The target is a TetR family transcriptional regulator from Bacillales.

Target sequence: MPKITFFNLPEDKRENLVHAAKKEFARVPLYQASISNIIKDAKIPRGSFYQYFDDKEDAFFYLLNSHVSAYKLHFLEMLRKNNGDIFDAMIDFYTTIITEEKENLQFLRNLFLNMTHRIENVMARSFGENDLNEDFKKISNLINKERLNIQHEHEIFHMMQIISSVTFHNIVKKFAGELPFEEAVNNYRTEIYLLKKGFVSG

Starting nanobody (VHH), numbered sequentially along the chain: QVQLVETGGGLVQPGGSLRLSCTASGFDFSKSIMTWYRQAPGKQRELVAVITSLRDGTNYTDSVRGRFTISRDNTKNMVYLQMNSLKPEDTAVYYCNVHTSDSWGQGTQVTVSS

Predicted complex (target, then binder):
């Protein structure tokens, strides 16, 4: 967790430091990242970095939590825009992730190709760990269940786990294989359509 | 219900430029991912370009990257496709759509002929 001195920074200086850190984590994965590059880009002394963060991991997980929170809000927006159609919302969400501006796209690429247990835990906690979690319940309440062949919250949770697993695999395949954009979108859409046939009555 | 009207197509020489426009209604335009597709005679409709609602991110099929530019105007509910350095293989009917919609407009014909 960042130190109190980080949160006491003027907003413009805090944003400059966060941007410098994000730029480094977009350049290379966390385990290769250099505090020296962050301080050089932010134009601060090395001792100043440690006034704000315990280590580079502390800065990374602050950034990760910020990104996950922003993507959760965007996902909820896509779900509302699609009138609760989870399958259409996931197609929009996947397309957004692989269509990010260059620096964000490189950060996501490094993140998904270098997953750790700690990174997985941040993601899992942010979207709800079980069918009793309030974050999951919020998502479930927005899902249109009228045409689904499942009704219990436990089943909705596992439907979301299945969709998430397919989505994660497609993101990794897109980045690892450097798939052309059209191919990545068409493959994902086909797989979501096949899943939809399994969950929709009739 | 989703309604889409494409305009701006025409006949142009190779190397020329065209700007396609799409007027959209019946959905929350500013929150929607907008897409251009094209369909050449005897071929399947293919994705050309996309513009997202998050930070107006853009992406393109490889054959048009660097030549075509998608943009949008949320105040007018319009999406555009600027097509530069046109080639005979760009000849097709061009369609805009909301990324997840099955509803299609009539499209606009683009013909690139020497």
């Amino acid at each position: 967790m960042p130190k109190i001195t980080f949160f006491n920074l003027p907003e413009d200086k805090r944003e400059n430091l966060v941007h410098a850190a994000k730029k480094e984590f977009a350049r290379v994965p966390l385990y290769q990242a250099s505090i020296s590059n962050i301080i050089k880009d932010a134009k601060i002394p090395r001792g100043s970095f440690y006034q704000y963060f315990d280590d580079k991991e502390d800065a990374f997980f602050y950034l990760l939590n910020s990104h996950v929170s922003a993507y959760k809000l965007h996902f909820l927006e896509m779900l509302r825009k699609n009138n609760g159609d989870i399958f259409d919302a996931m197609i929009d969400f996947y397309t957004t992730i692989i269509t990010e501006e260059k620096e964000n796209l490189q950060f996501l690429r490094n993140l998904f190709l270098n997953m750790t247990h700690r990174i997985e835990n941040v993601m899992a906690r942010s979207f709800g760990e079980n069918d009793l979690n309030e974050d999951f319940k919020k998502i479930s309440n927005l899902i249109n269940k009228e045409r689904l062949n499942i009704q219990h919250e436990h089943e909705i949770f596992h439907m979301m786990q299945i969709i998430s697993s397919v989505t994660f695999h497609n993101i990794v395949k897109k980045f690892a294989g450097e798939l052309p954009f059209e191919e990545a979108v068409n493959n994902y859409r086909t797989e979501i359509y096949l899943l939809k046939k399994g969950f929709v009555s009739g | 219900q989703v309604q889409l009207v494409e305009t701006g197509g025409g006949l142009v020489q190779p190397g020329g430029s065209l700007r396609l426009s799409c007027t959209a209604s019946g959905f929350d335009f500013s929150k929607s991912i907008m897409t251009w597709y094209r369909q050449a005679p005897g071929k399947q409709r293919e994705l050309v370009a996309v513009i997202t609602s998050l930070r107006d991110g853009t992406n393109y099929t490889d054959s048009v990257r660097g030549r075509f530019t998608i943009s949008r105007d949320n105040t007018k509910n319009m999406v555009y496709l600027q097509m530069n350095s046109l080639k005979p293989e760009d000849t097709a009917v061009y369609y805009c759509n909301v990324h997840t919609s099955d509803s299609w407009g009539q499209g606009t014909q683009v013909t690139v002929s020497s």

All structures and binding outcomes described here are computational predictions, and none has been measured.

The first candidate carries T52->H in CDR2, and the modelled interaction gets much weaker. In the starting design, binder T52 rests against target T99, whereas with histidine the nanobody cannot be placed reliably on the target. The imidazole ring may be too large for the space that threonine occupies.

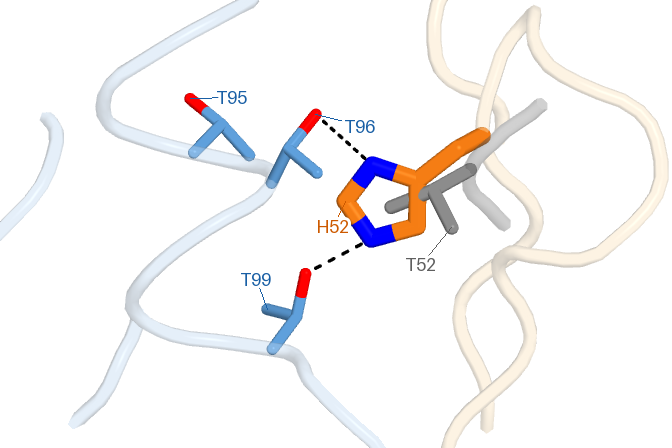
T52->H near target T95, T96 and T99, with the old side chain in gray, the new one in orange and target residues in blue. Only one of the repeated predictions is pictured each time, with dashes for its possible hydrogen bonds; the discussion ignores those that don't recur across predictions.

With T52->N at the same position, the modelled interface improves. The packing against target T99 gives way to hydrogen bonds with both its backbone and its side chain, a role that suits a compact amide able to donate and accept. Binder V50 and the backbone of binder T58 also engage target T99, and binder H99 gains contact with target I91. This candidate becomes the current lead.

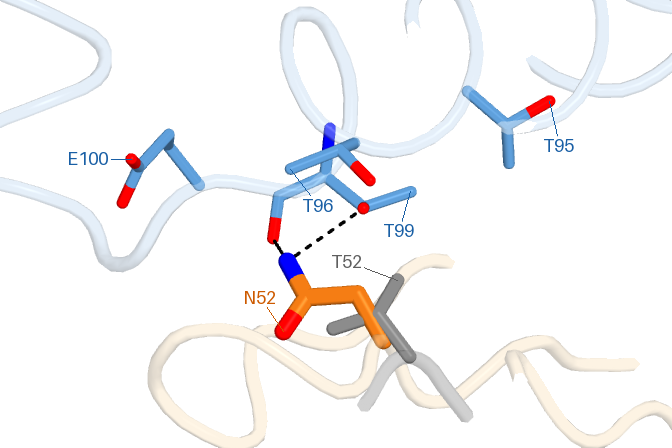
T52->N beside target T95, T96, T99 and E100.

Adding M34->L in CDR1 gives a better predicted binder, and the substitution is kept. Neither side chain makes lasting contact with the target, so the contacts do not explain the gain. This position usually faces the nanobody core, where leucine might influence how the loop sits.

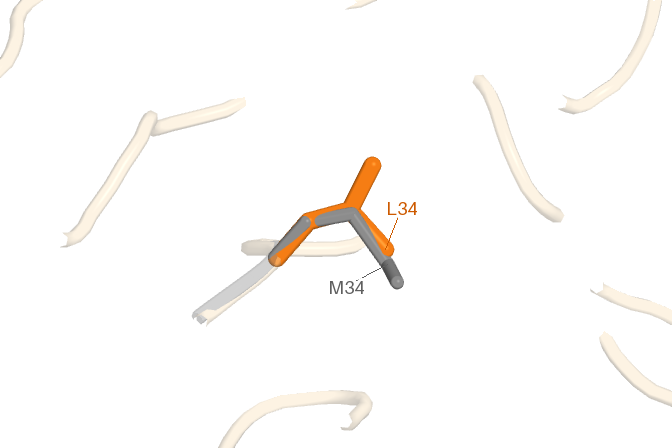
M34->L, with no target residue close enough to be drawn.

The next candidate combines L54->N in CDR2 with T100->S in CDR3, and the modelled interface deteriorates sharply. In the current lead, binder L54 lies against target Y71, H74 and T96, and binder T100 against target D88 and I91. The candidate has no dependable bound arrangement. Both substitutions remove nonpolar surface, a plausible cause, but their effects cannot be separated.

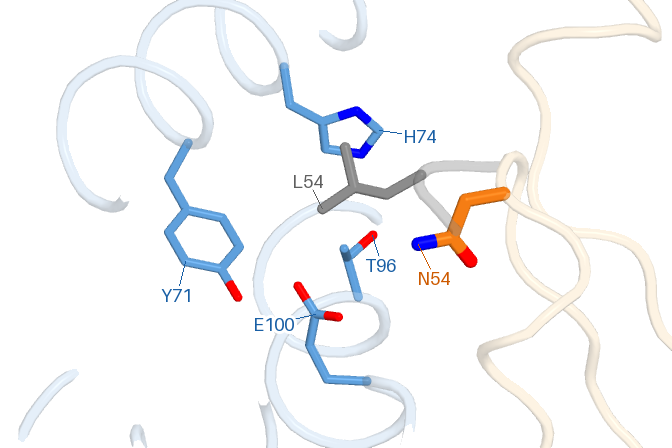
L54->N overlaid on the earlier design's pose, with target Y71, H74, T96 and E100.

L54->F alone yields a poorer predicted binder. Phenylalanine retains the contacts of leucine and also reaches target A70 and E100. Elsewhere, however, binder T61 loses its hydrogen bond to target E182, and binder T100 separates from target D88. Fitting the larger ring may shift the nanobody at the expense of these distant contacts.

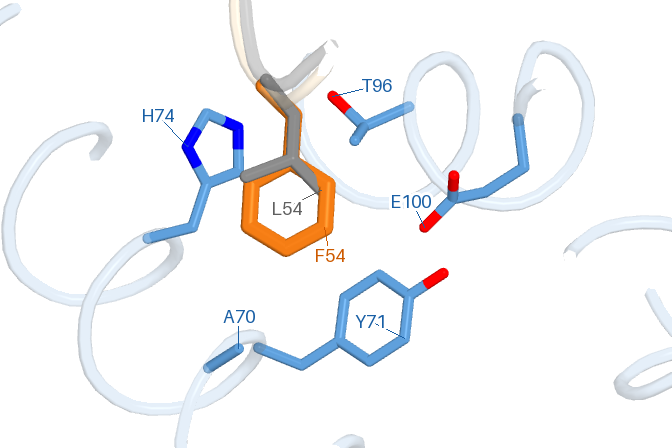
L54->F among target A70, Y71, H74, T96 and E100.

When G57->R is introduced in CDR2, the modelled interaction becomes far weaker. Binder G57 only grazes target T99, E100 and E101, and no reliable complex is predicted with arginine. In this version of the loop, there may be too little room for a long side chain, or a need for glycine's flexibility.

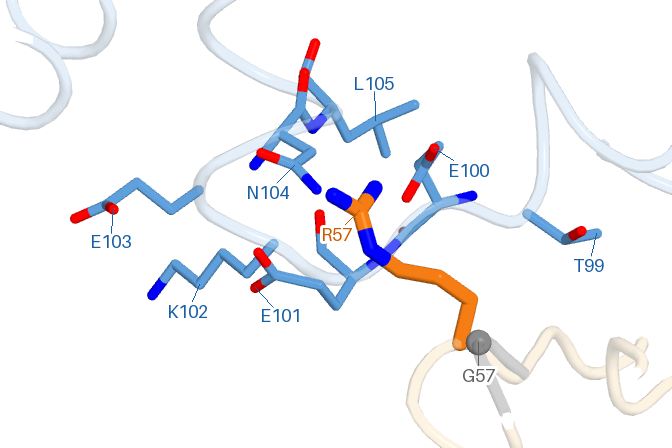
G57->R overlaid on the earlier design's pose, beside target residues T99 to L105.

Pairing D28->E in CDR1 with G57->R also produces a much poorer predicted binder than the current lead. Binder D28 has no consistent partner on the target, and the candidate's placement is again uncertain. Lengthening this acidic side chain evidently does not compensate for the arginine.

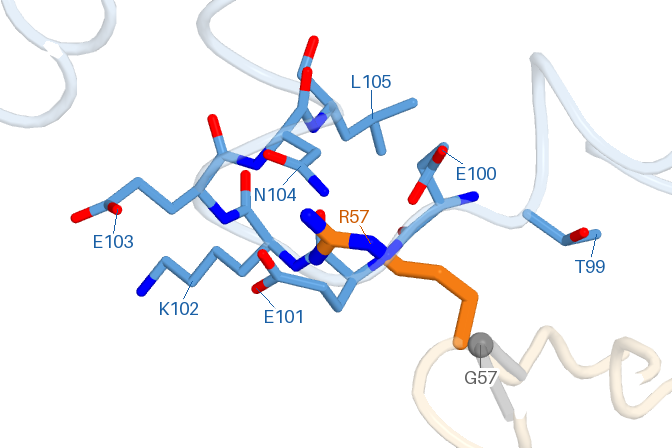
G57->R from the candidate that includes D28->E, overlaid on the earlier design's pose near target T99 to L105.

N52->V together with G57->R strengthens the modelled interaction. Binder V52 exchanges the hydrogen bonds to target T99 for packing against target T95 and T99, whose methyl groups suit a small branched hydrocarbon. Binder R57 now lies along target T99 and E101. Binder N59 also gains contact with target T99, while binder I33 loses target T95. Because R57 is strongly unfavorable alongside N52, its effect appears to depend on position 52, perhaps through how the loop settles. Valine is not tested alone, so the gain belongs to the pair, and both enter the current lead.

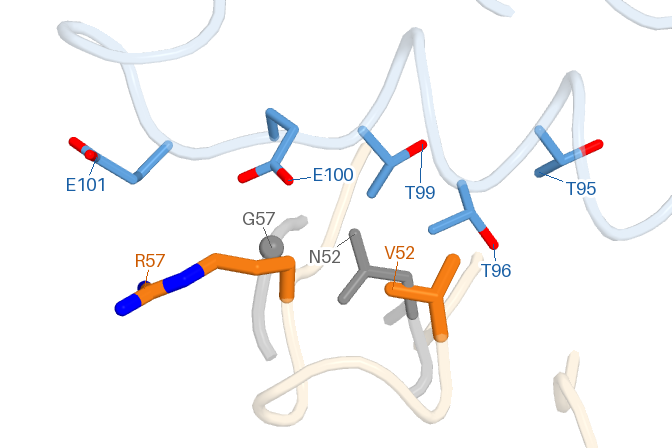
N52->V and G57->R with target T95, T96, T99, E100 and E101.

On this background, L54->F with T58->K makes the modelled interface deteriorate. Binder F54 adds target Y71 to the contacts that leucine makes with target H74 and T96, and binder position 58 remains at the fringe of target T99. The salt bridge from binder R55 to target E100 disappears. As before, extra aromatic contact comes with a loss elsewhere, although the lysine may contribute here.

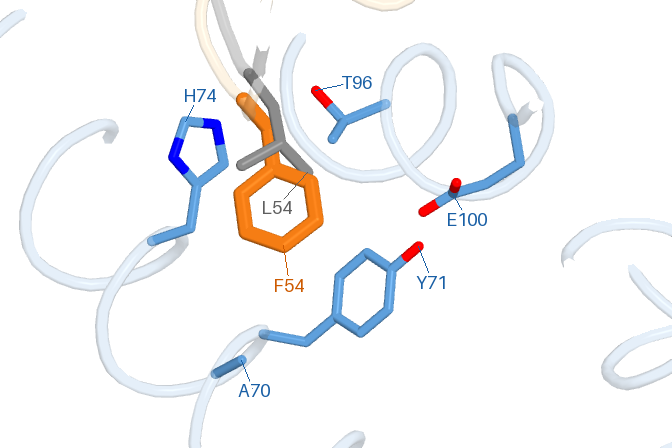
L54->F from the candidate that includes T58->K, near target A70, Y71, H74, T96 and E100.

The candidate bearing I33->N in CDR1 and S101->G in CDR3 is a better predicted binder. Binder I33 presents a hydrocarbon to the acidic target D92, whereas N33 hydrogen-bonds to both its side chain and its backbone. Further hydrogen bonds form from binder Y37 to target R189 and from binder T100 to target N82. Binder T61 gains packing with target E182, though binder H99 loses target I91. Binder position 101 has no stable target contact before or after. The polar match at target D92 is the more visible explanation, but an effect of glycine on CDR3 cannot be excluded. Both substitutions are carried forward.

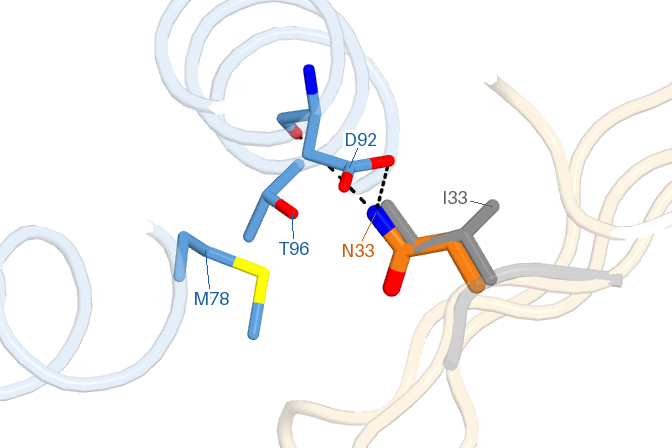
I33->N near target M78, D92 and T96.

T58->L in CDR2 weakens the modelled interaction. Either side chain only brushes target T99, so leucine probably adds nonpolar surface with little to bury it against. New contacts appear between binder S32 and target K81 and between binder N59 and target T99, so the contact changes do not account for the decline.

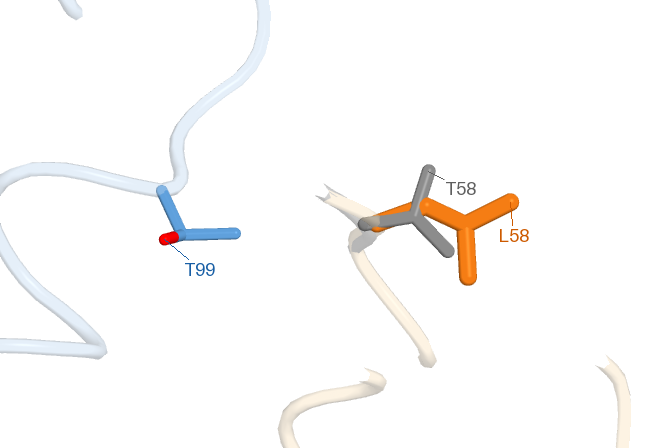
T58->L beside target T99.

After N59->I in CDR2, the modelled interface deteriorates markedly. Isoleucine still touches target T99 and F181, but it cannot reproduce asparagine's hydrogen bond to the backbone of target I98. Binder N33 loses its bond to the backbone of target D92, binder T61 its bond to target E182, and binder R57 its contact with target T99. These scattered losses suggest that the N59 amide helps hold the whole binding face in register.

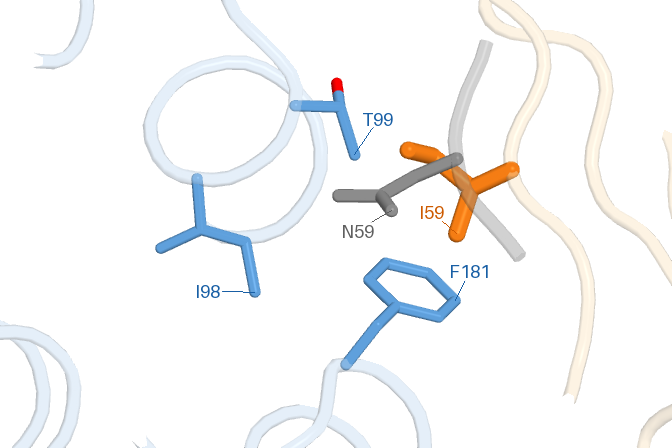
N59->I with target I98, T99 and F181.

Combining N59->L with T100->D gives a far poorer predicted binder, for which no trustworthy complex emerges. Leucine likewise lacks the amide that bonds to target I98. Aspartate replaces a threonine that hydrogen-bonds to target N82 and sits against target D88 and I91, so it would bring a negative charge close to an acidic residue. Either substitution, or both, could be responsible.

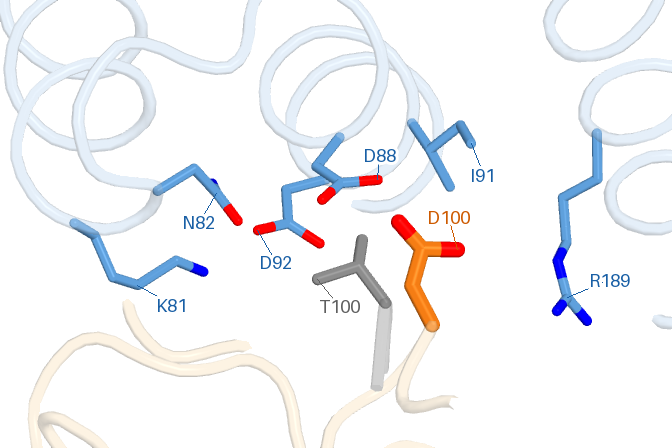
T100->D near target K81, N82, D88, I91, D92 and R189.

L54->R leaves the modelled interaction essentially unchanged. Binder L54 at this stage contacts only target T96. Arginine keeps that contact, reaches target H74 and forms a salt bridge with target E100. The cost of desolvating and ordering a long charged side chain may offset these additions, and the current lead retains leucine.

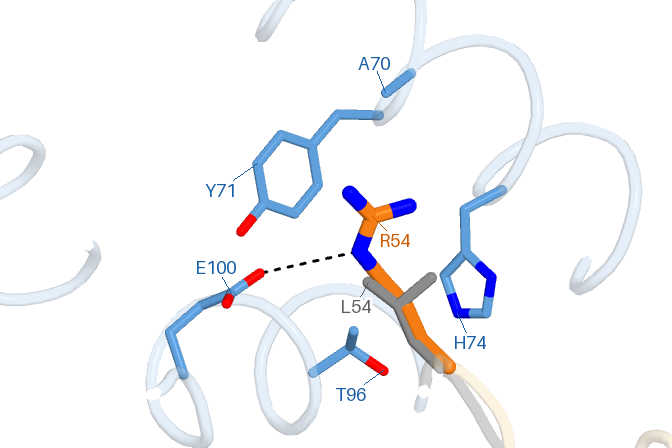
L54->R among target A70, Y71, H74, T96 and E100.

With R55->T in CDR2 and T100->S in CDR3, the modelled interaction gets much weaker. Binder T55 cannot form arginine's salt bridge to target E100. Binder S100 keeps the contacts with target N82 and D88 but loses target I91, consistent with the missing methyl group. Binder N33 also loses its hydrogen bonds to target D92, and binder K31 its packing with target E77. New CDR2 contacts with target H74, T96 and T99 do not make up the difference, and neither substitution can be blamed alone.

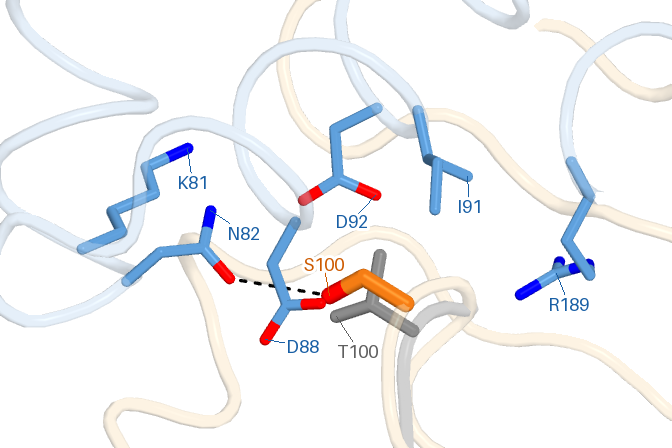
T100->S near target K81, N82, D88, I91, D92 and R189.

The best design overall carries I33->N, M34->L, T52->V, G57->R and S101->G. It is a far better predicted binder than the starting nanobody, and its interface is modelled with confidence.

Final sequence: QVQLVETGGGLVQPGGSLRLSCTASGFDFSKSNLTWYRQAPGKQRELVAVIVSLRDRTNYTDSVRGRFTISRDNTKNMVYLQMNSLKPEDTAVYYCNVHTGDSWGQGTQVTVSS

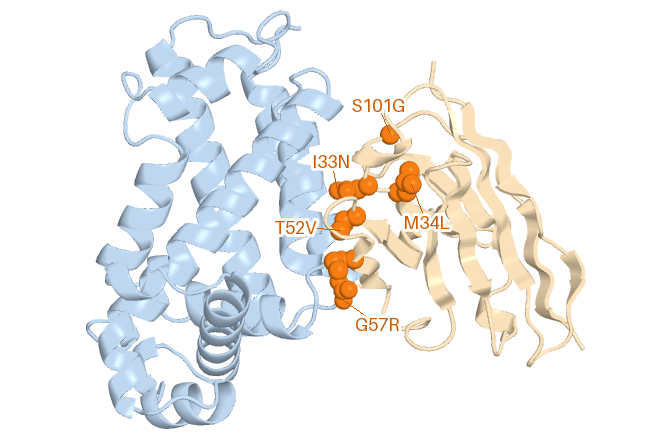
The whole final complex, with the target in pale blue, the binder in pale orange and side chains that differ from the start as orange spheres.

On this largely helical, acid-rich site, the predictions favor compact packing combined with well-placed polar groups. CDR2 carries much of the interface: V52 fits against target T95 and T99, paired with R57 along target T99 and E101, while the N59 amide bonds to the backbone of target I98. Binder position 54 accepts leucine or arginine beside target T96.

The target's acidic residues are met by basic or hydrogen-bonding side chains, with binder K31 at target E77, binder R55 at target E100, binder N33 at target D92 and binder T61 at target E182. The nonpolar binder residues L47 and V50 cover target F181, and binder Y37 and H99 hydrogen-bond to target R189. Threonine at binder position 100 offers both a hydrogen bond to target N82 and packing against target I91.

In the binder, the predictions disfavor histidine at 52, phenylalanine at 54, leucine at 58, an aliphatic replacement for N59, and R57 alongside N52. They also suggest keeping R55 and T100 and avoiding asparagine at 54, although that evidence comes only from paired substitutions.